# Side-chain swaps in a minibinder for a Vitrella protein

The target is the thiamine-binding protein domain-containing protein from Vitrella brassicaformis.

Target sequence: MSFQIVPIFEDEAKQYKMIDEVIDMIKSMSGVKAEVGPMATCVEGSMDQVLEIVKKAHTMLLEKGCSRVLSHVSIDTKKGGVSMASKMK

Starting binder: SPDKPRARAGARLVREVRAAVERGASEEAIRRLVERFIRENGITDPYEIHQVYEFVGLVVRIAEAEKAASQ

In silico complex, binder last:
Amino acid sequence: MSFQIVPIFEDEAKQYKMIDEVIDMIKSMSGVKAEVGPMATCVEGSMDQVLEIVKKAHTMLLEKGCSRVLSHVSIDTKKGGVSMASKMK
Amino acid sequence: SPDKPRARAGARLVREVRAAVERGASEEAIRRLVERFIRENGITDPYEIHQVYEFVGLVVRIAEAEKAASQ
């Protein structure tokens, strides 16, 4: 999965704290490999794990006061096992 | 770990693009913001560059809709 997400805030410091918390949430998930880039985070895990990350990220940010959360997600699934998302170098 | 500062760079770009749309900046001005972001963050993979422009395109469309709704 390639996952781009941004909370929409007026306060820059709150926006950065929110991004930090999303990174912490992704890193806390066991059995998931993540590579954090400047615009996207690439995640290797089961379909359930990658979809849970997207769901939790949106829910968590809205609960913390975001009025709008924008994400762009690309998912690549390979038969015979989970492989790194096709979006990583 | 550089992960948090790195992820914040994308959030900063989105903030800059939204502000540019709000003040009526040209497409060229927005493109220059994106080019600077790409350069400053060492993004060289054509696919990653494409993803940046795709996401910025979504941000611009949303910001334009927000601006129109507030007028």
């Amino acid at each position: 999965m390639s996952f781009q997400i941004v909370p929409i805030f007026e306060d820059e410091a709150k926006q950065y704290k929110m991004i930090d918390e999303v990174i912490d949430m992704i890193k806390s998930m066991s059995g998931v490999k993540a590579e954090v880039g400047p615009m996207a985070t690439c995640v290797e895990g089961s379909m359930d794990q990658v979809l849970e990350i997207v769901k939790k990220a949106h829910t968590m940010l809205l609960e913390k006061g975001c009025s709008r959360v924008l994400s762009h997600v690309s998912i690549d699934t390979k038969k015979g096992g989970v492989s790194m998302a096709s979006k990583m170098k | 770990s550089p992960d948090k500062p790195r992820a914040r760079a994308g959030a900063r770009l989105v903030r800059e693009v939204r502000a540019a749309v709000e003040r009526g900046a040209s497409e060229e001005a927005i493109r220059r913001l994106v080019e600077r972001f790409i350069r400053e963050n060492g993004i060289t993979d054509p696919y990653e560059i494409h993803q940046v422009y795709e996401f910025v395109g979504l941000v611009v469309r949303i910001a334009e809709a927000e601006k129109a709704a507030s007028q």

Every structure and outcome described here was computed, and none was confirmed by experiment.

## 1. A7L + I62L

Once A7L + I62L was made, the binder was predicted to grip the target more loosely than the starting design, which was retained. A7, in the binder's first helix, had rested against target I23, and I62, in its third helix, against target R68 and L70. The mutant could not be placed reliably on the target. Leucine may have been too bulky at position 7, but neither swap was tested alone.

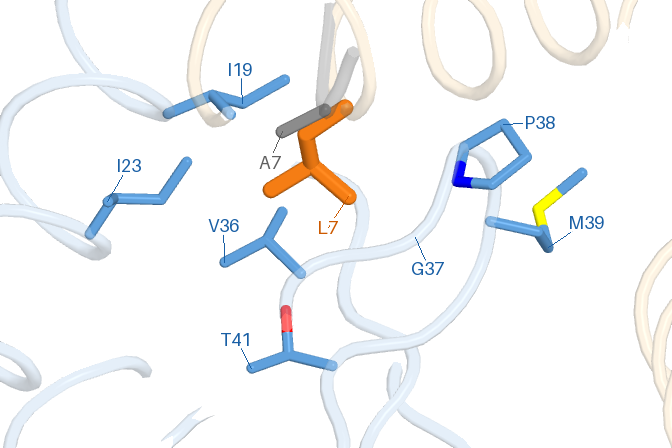
A7L near target I19, I23, V36 and P38, with the old side chain gray, the new one orange and target residues blue. In every panel, a dashed line is a polar contact in that particular model; the text goes by what most predictions agree on, which may be fewer bonds.

## 2. P2H + K4Y

According to the prediction, P2H + K4Y made the binder better at holding the target, and both swaps were kept. In the binder's opening loop, P2 had lacked a steady partner, whereas H2 hydrogen-bonded to target D24. Y4 traded the lysine's salt bridge with target D24 for hydrogen bonds to D20 and D24, and spread over target I23, K27 and V36. Tyrosine's ring and hydroxyl plausibly suited this partly greasy, partly polar patch, though either swap could have supplied the gain.

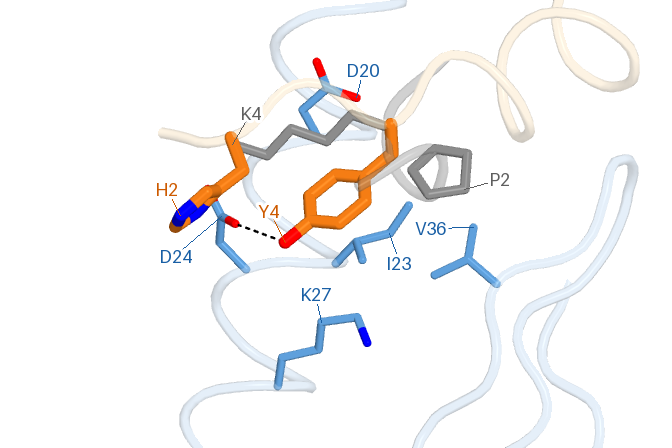
K4Y and P2H with target D20, I23, D24, K27 and V36.

## 3. R8F + A11G + F55W

In the R8F + A11G + F55W mutant, the modelled bond with the target was far weaker than in the best design so far. No dependable complex emerged. In the first helix, R8 had formed a salt bridge with target D20 and, like A11, leaned on target Y16. F55, in the third helix, had nestled among target Q4, V6, M39, L70, S71 and H72. Lost charge, a helix loosened by glycine and an oversized ring were all possible causes.

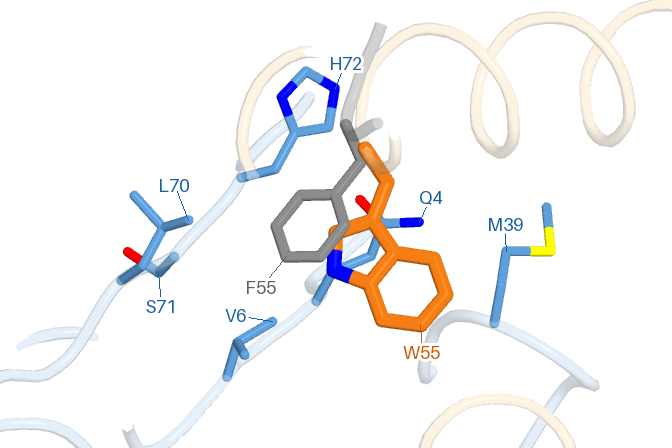
F55W among target Q4, V6, M39, L70, S71 and H72.

## 4. Y47E + Q51A + I62A

Carrying Y47E + Q51A + I62A, the design was expected to bind more strongly, and it became the best design so far. All three swaps lay in the third helix. Y47 had only grazed target S74, and E47 found no steady partner. A51 gave up glutamine's hydrogen bonds to target S2 and S74 but made a backbone hydrogen bond with Q4. A62 still met target L70, though no longer R68. Smaller side chains may have let the helix settle, since binder F55 now reached target I5.

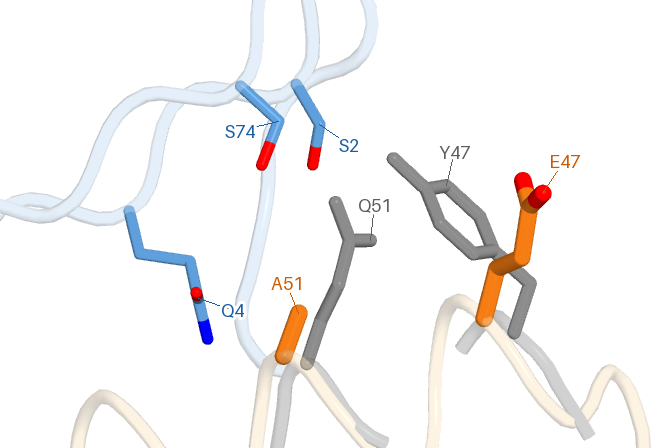
Q51A and Y47E beside target S2, Q4 and S74.

## 5. S1R + R15T

With S1R + R15T in place, the predicted grip was far looser, and the pair was dropped. From the first helix, R15 had hydrogen-bonded to target Q15 and the backbone of F9 and E10, while forming a salt bridge with E12. The short threonine merely brushed target Q15. At the binder's tip, R1 lost serine's hydrogen bond to target D24, so both swaps removed polar links.

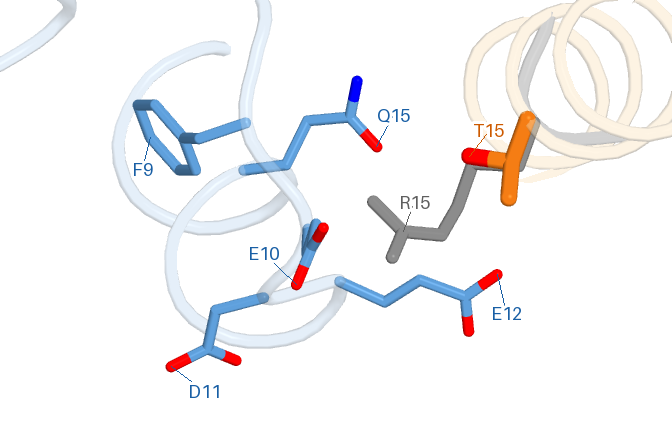
R15T facing target F9, E10, D11, E12 and Q15.

## 6. G10A + A62F

The prediction was that G10A + A62F made the binder much worse at holding the target. A10 preserved glycine's backbone hydrogen bond with target P38 and added contact with M39, while binder L13 lost its own contact with that methionine. F62 reached target I8 and R68 as well as L70, but binder E54 and F55 parted from target H72 and I5, respectively. The added bulk may have displaced neighbors that already fitted.

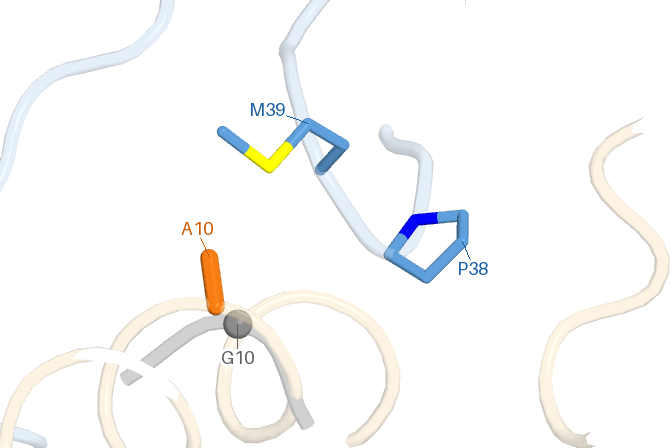
G10A next to target P38 and M39.

## 7. D3S + A11Y

For D3S + A11Y, the computed bond was far weaker than in the best design so far. S3 removed a negative charge from the opening loop, close to the negative target D20. Y11 kept alanine's contact with target Y16, added I5, V6, Q15 and I19, and hydrogen-bonded to the I5 backbone. Binder R15 lost its hydrogen bond to target Q15, but otherwise the contacts looked favorable and did not explain so large a fall.

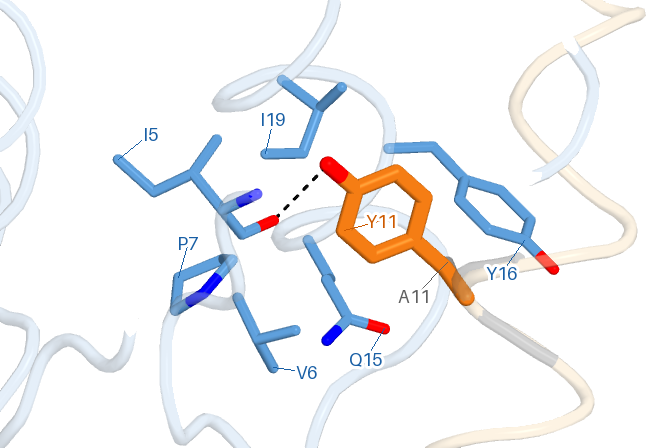
A11Y among target I5, V6, Q15, Y16 and I19.

## 8. R18S + F37I + E66D

Bearing R18S + F37I + E66D, the mutant was predicted to be a far weaker binder. R18, in the first helix, had lain against target I8, whereas serine only skimmed F9. F37, in the second helix, had covered target P38 and M39, and isoleucine held neither. D66, in the third helix, preserved the salt bridge with target R68 and added contact with F9, leaving the lost packing at positions 18 and 37 as the likelier cause.

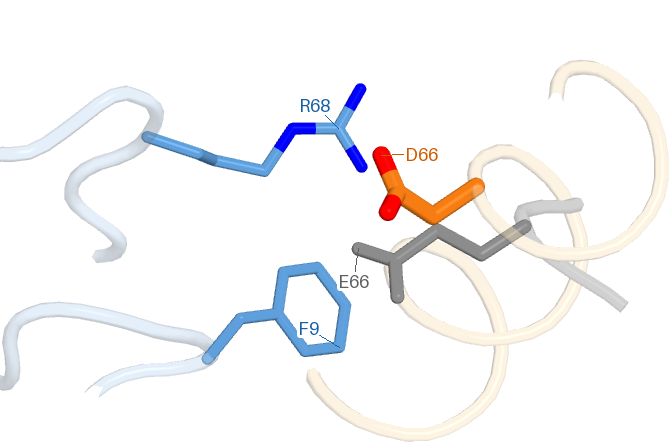
E66D with target F9 and R68.

## 9. Y4R + E54H

After Y4R + E54H, the binder was expected to grip far more loosely than the best design so far. Its position on the target was too uncertain to read new contacts. Y4 had stretched along target D20, I23, D24 and K27, and E54, in the third helix, had touched target H72. Arginine might seem a match for the two aspartates, but like the original lysine it lacked a ring to cover this surface.

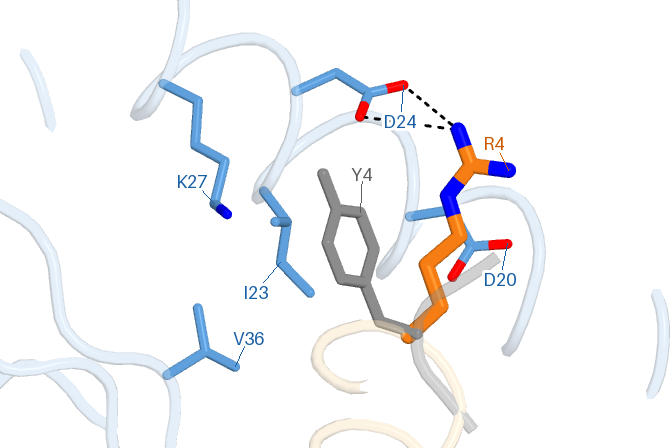
Y4R alongside target D20, I23, D24, K27 and V36.

## 10. R8E + F55Y

As modelled, R8E + F55Y left the binder much less able to hold the target, with no trustworthy bound arrangement. E8 reversed the charge that had paired with target D20. Y55 added a hydroxyl to a ring surrounded by target residues including I5, V6, M39 and L70. Either charge repulsion or the burial of a polar group could have been responsible.

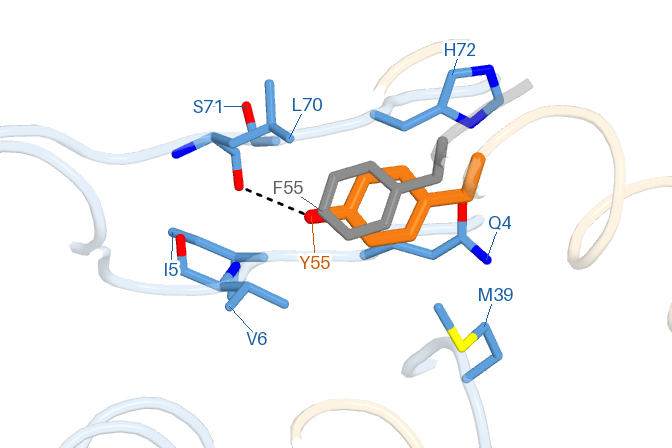
F55Y amid target Q4, I5, V6, M39, L70 and H72.

## 11. R8Q + G10R + E54D

In the R8Q + G10R + E54D mutant, the predicted bond was far weaker, and the binder's placement was unresolved. Glutamine could not replace R8's salt bridge to target D20, and aspartate shortened the side chain that had reached target H72. G10 had sat backbone to backbone with target P38, probably leaving little room for arginine.

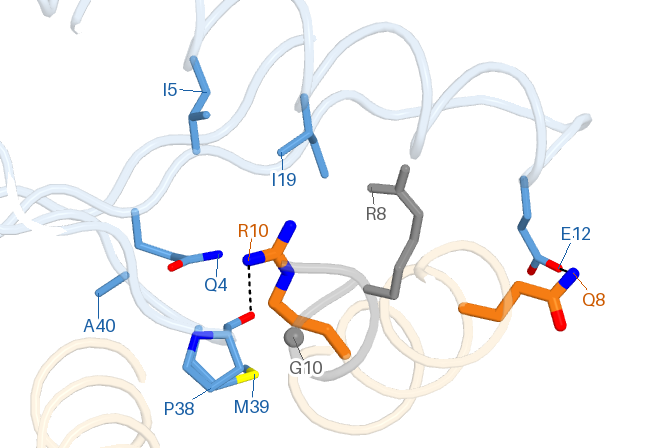
G10R and R8Q near target I5, E12, I19, P38 and M39.

## 12. D3E + R15E

Carrying D3E + R15E, the design was computed to be a far weaker binder than the best design so far. E3 stayed negative and hardly met target D20. E15 still hydrogen-bonded to target Q15, but lost arginine's links to F9, E10 and E12. As with threonine earlier, this suggested that the target's acidic stretch favored a long, positive hydrogen-bond donor.

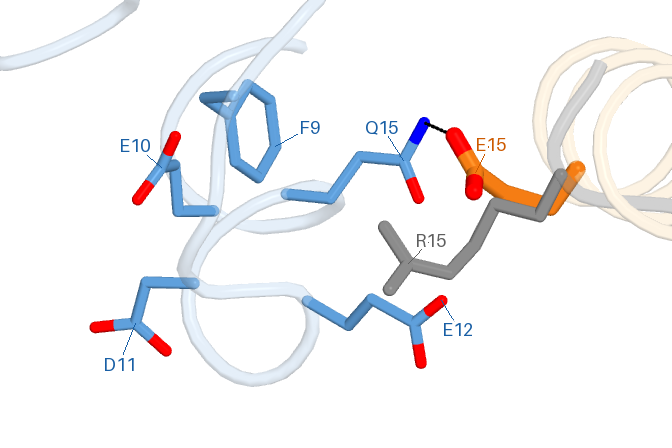
R15E opposite target F9, E10, D11, E12 and Q15.

## 13. A9L + L58V

Once A9L + L58V was made, the predicted grip was about as tight as that of the best design so far, which stayed unchanged. In the first helix, L9 turned a glancing contact with target P38 into packing. In the third, V58 lost leucine's packing against target H72 and only skirted L70, S71 and H72. The effects may have cancelled, or both may have been small.

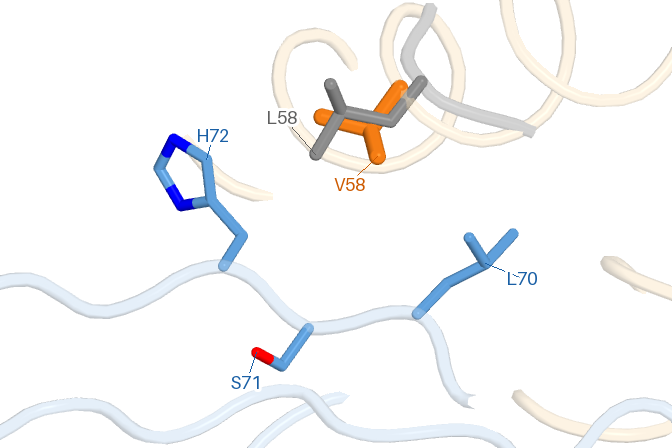
L58V by target L70, S71 and H72.

## 14. D3E + A7G

According to the prediction, D3E + A7G made the binder far worse at holding the target. This time E3 formed a salt bridge with target K27 and leaned on V36, while G7, like alanine, made only faint contacts around target I19 and I23. Binder H2 and Y4, however, lost their backbone hydrogen bonds to target D24 and D20, respectively. Flexible glycine may have unsettled the start of the helix and the loop before it.

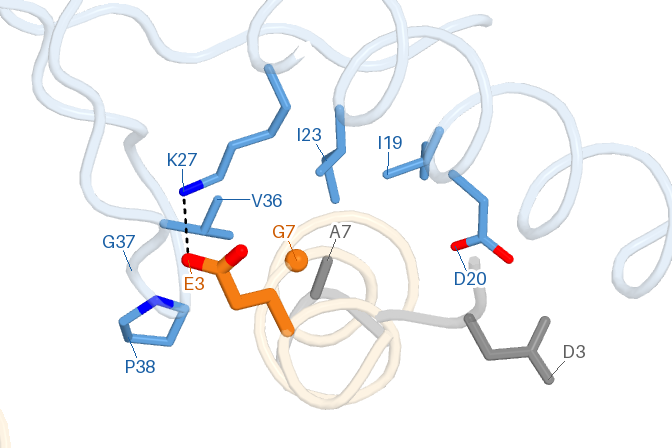
A7G and D3E with target I19, D20, I23, K27 and V36.

## 15. D3I + R12K + F37Y

For D3I + R12K + F37Y, the modelled bond was far weaker than in the best design so far. I3 removed the like charge near target D20, and K12, in the first helix, grazed target Y16 just as arginine had. Y37 retained the ring's packing on target P38 and M39 and added hydrogen bonds to their backbone. Binder L13 slipped off target M39, and binder F55 off target I5, but the contacts gave no clear reason for the size of the drop.

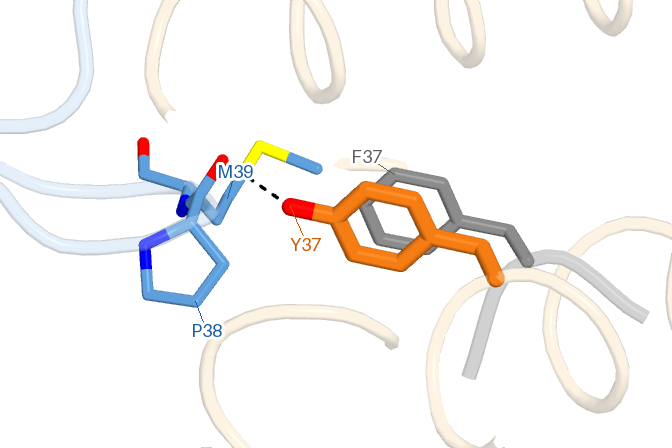
F37Y beside target P38 and M39.

## 16. A7P + A11L

Bearing A7P + A11L, the mutant was predicted to be a stronger binder, and both swaps were carried forward. P7 settled against target I19, I23 and V36, which alanine had scarcely reached. Proline is often tolerated in a helix's first turn, and its compact ring may have fitted where leucine was too large and glycine too small. L11 extended beyond target Y16 to V6, Q15 and I19. Better hydrophobic filling probably helped, though neither swap was isolated.

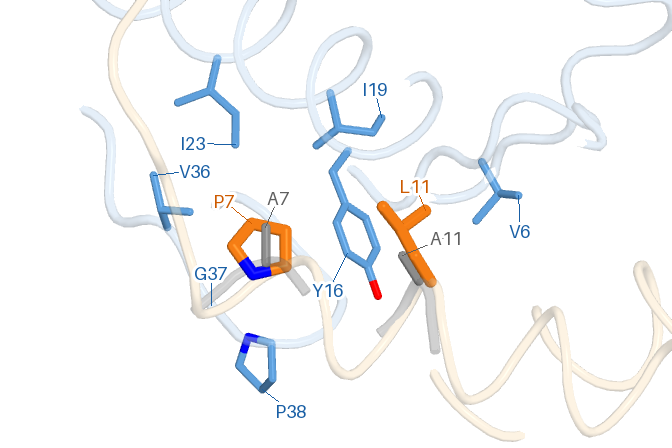
A7P and A11L among target V6, Y16, I19, I23 and V36.

## 17. L11Y + R18H

With L11Y + R18H, the binder was expected to grip far more loosely, and the pair was discarded. Y11 kept leucine's partners and hydrogen-bonded to the backbone of target I5, while H18 met target F9 instead of I8. Binder P7 lost target I19, binder R15 its bond to target F9, and binder E66 its salt bridge with target R68. Both mutants with Y11 fared badly, hinting at crowding, but each carried another swap.

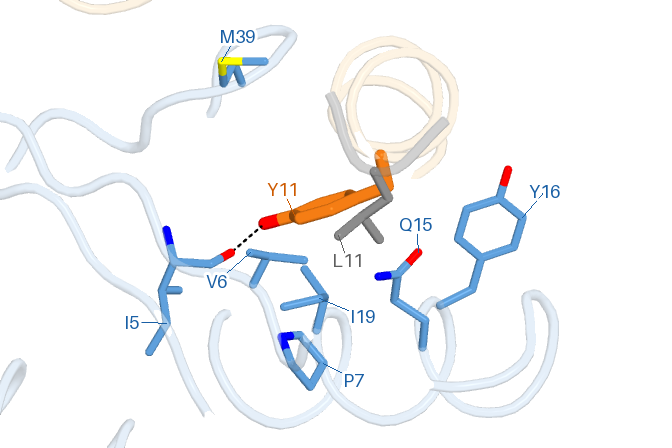
L11Y with target I5, V6, Q15, Y16 and I19.

## The best design and what the target favors

The best design overall came from mutant 16 and combined P2H + K4Y + A7P + A11L + Y47E + Q51A + I62A. It was predicted to bind far better than the starting design, with a confidently modelled interface.

Final binder: SHDYPRPRAGLRLVREVRAAVERGASEEAIRRLVERFIRENGITDPEEIHAVYEFVGLVVRAAEAEKAASQ

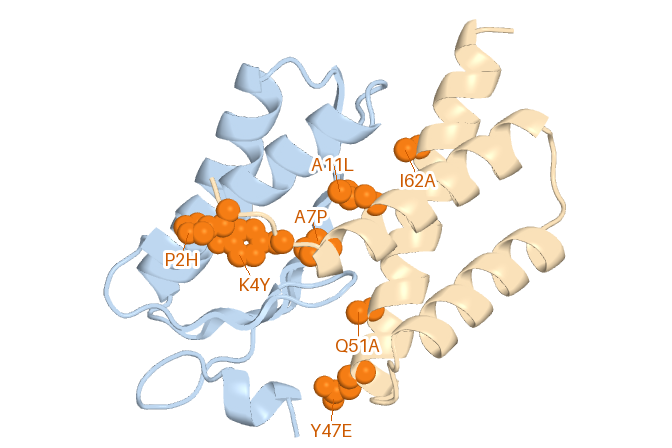
The final complex, with the target pale blue, the binder pale orange and side chains that differ from the start as orange spheres.

Because swaps always came in groups, preferences at single positions remain inferences. Along the target helix bearing Y16 to K27, the predictions favored a hydrogen-bonding histidine at binder position 2, tyrosine at 4, compact proline at 7 and a medium-sized hydrophobic side chain at 11. They also favored keeping the binder's arginines at 8, 15 and 18, facing target D20, the F9 to Q15 stretch and I8, respectively.

Around target P38 and M39, the preferred designs kept glycine at binder position 10 and phenylalanine at 37. Against the target's strands, they had phenylalanine at 55, small residues at 51 and 62, and glutamates at 54 and 66, beside target H72 and R68.

The predictions disfavored mutants that removed or reversed those arginine charges, put new glycines in the first helix, enlarged position 10, or placed tyrosine at 11, 37 or 55. Extra contacts alone were a poor guide, since several mutants gained them while losing others and were predicted to bind much more weakly.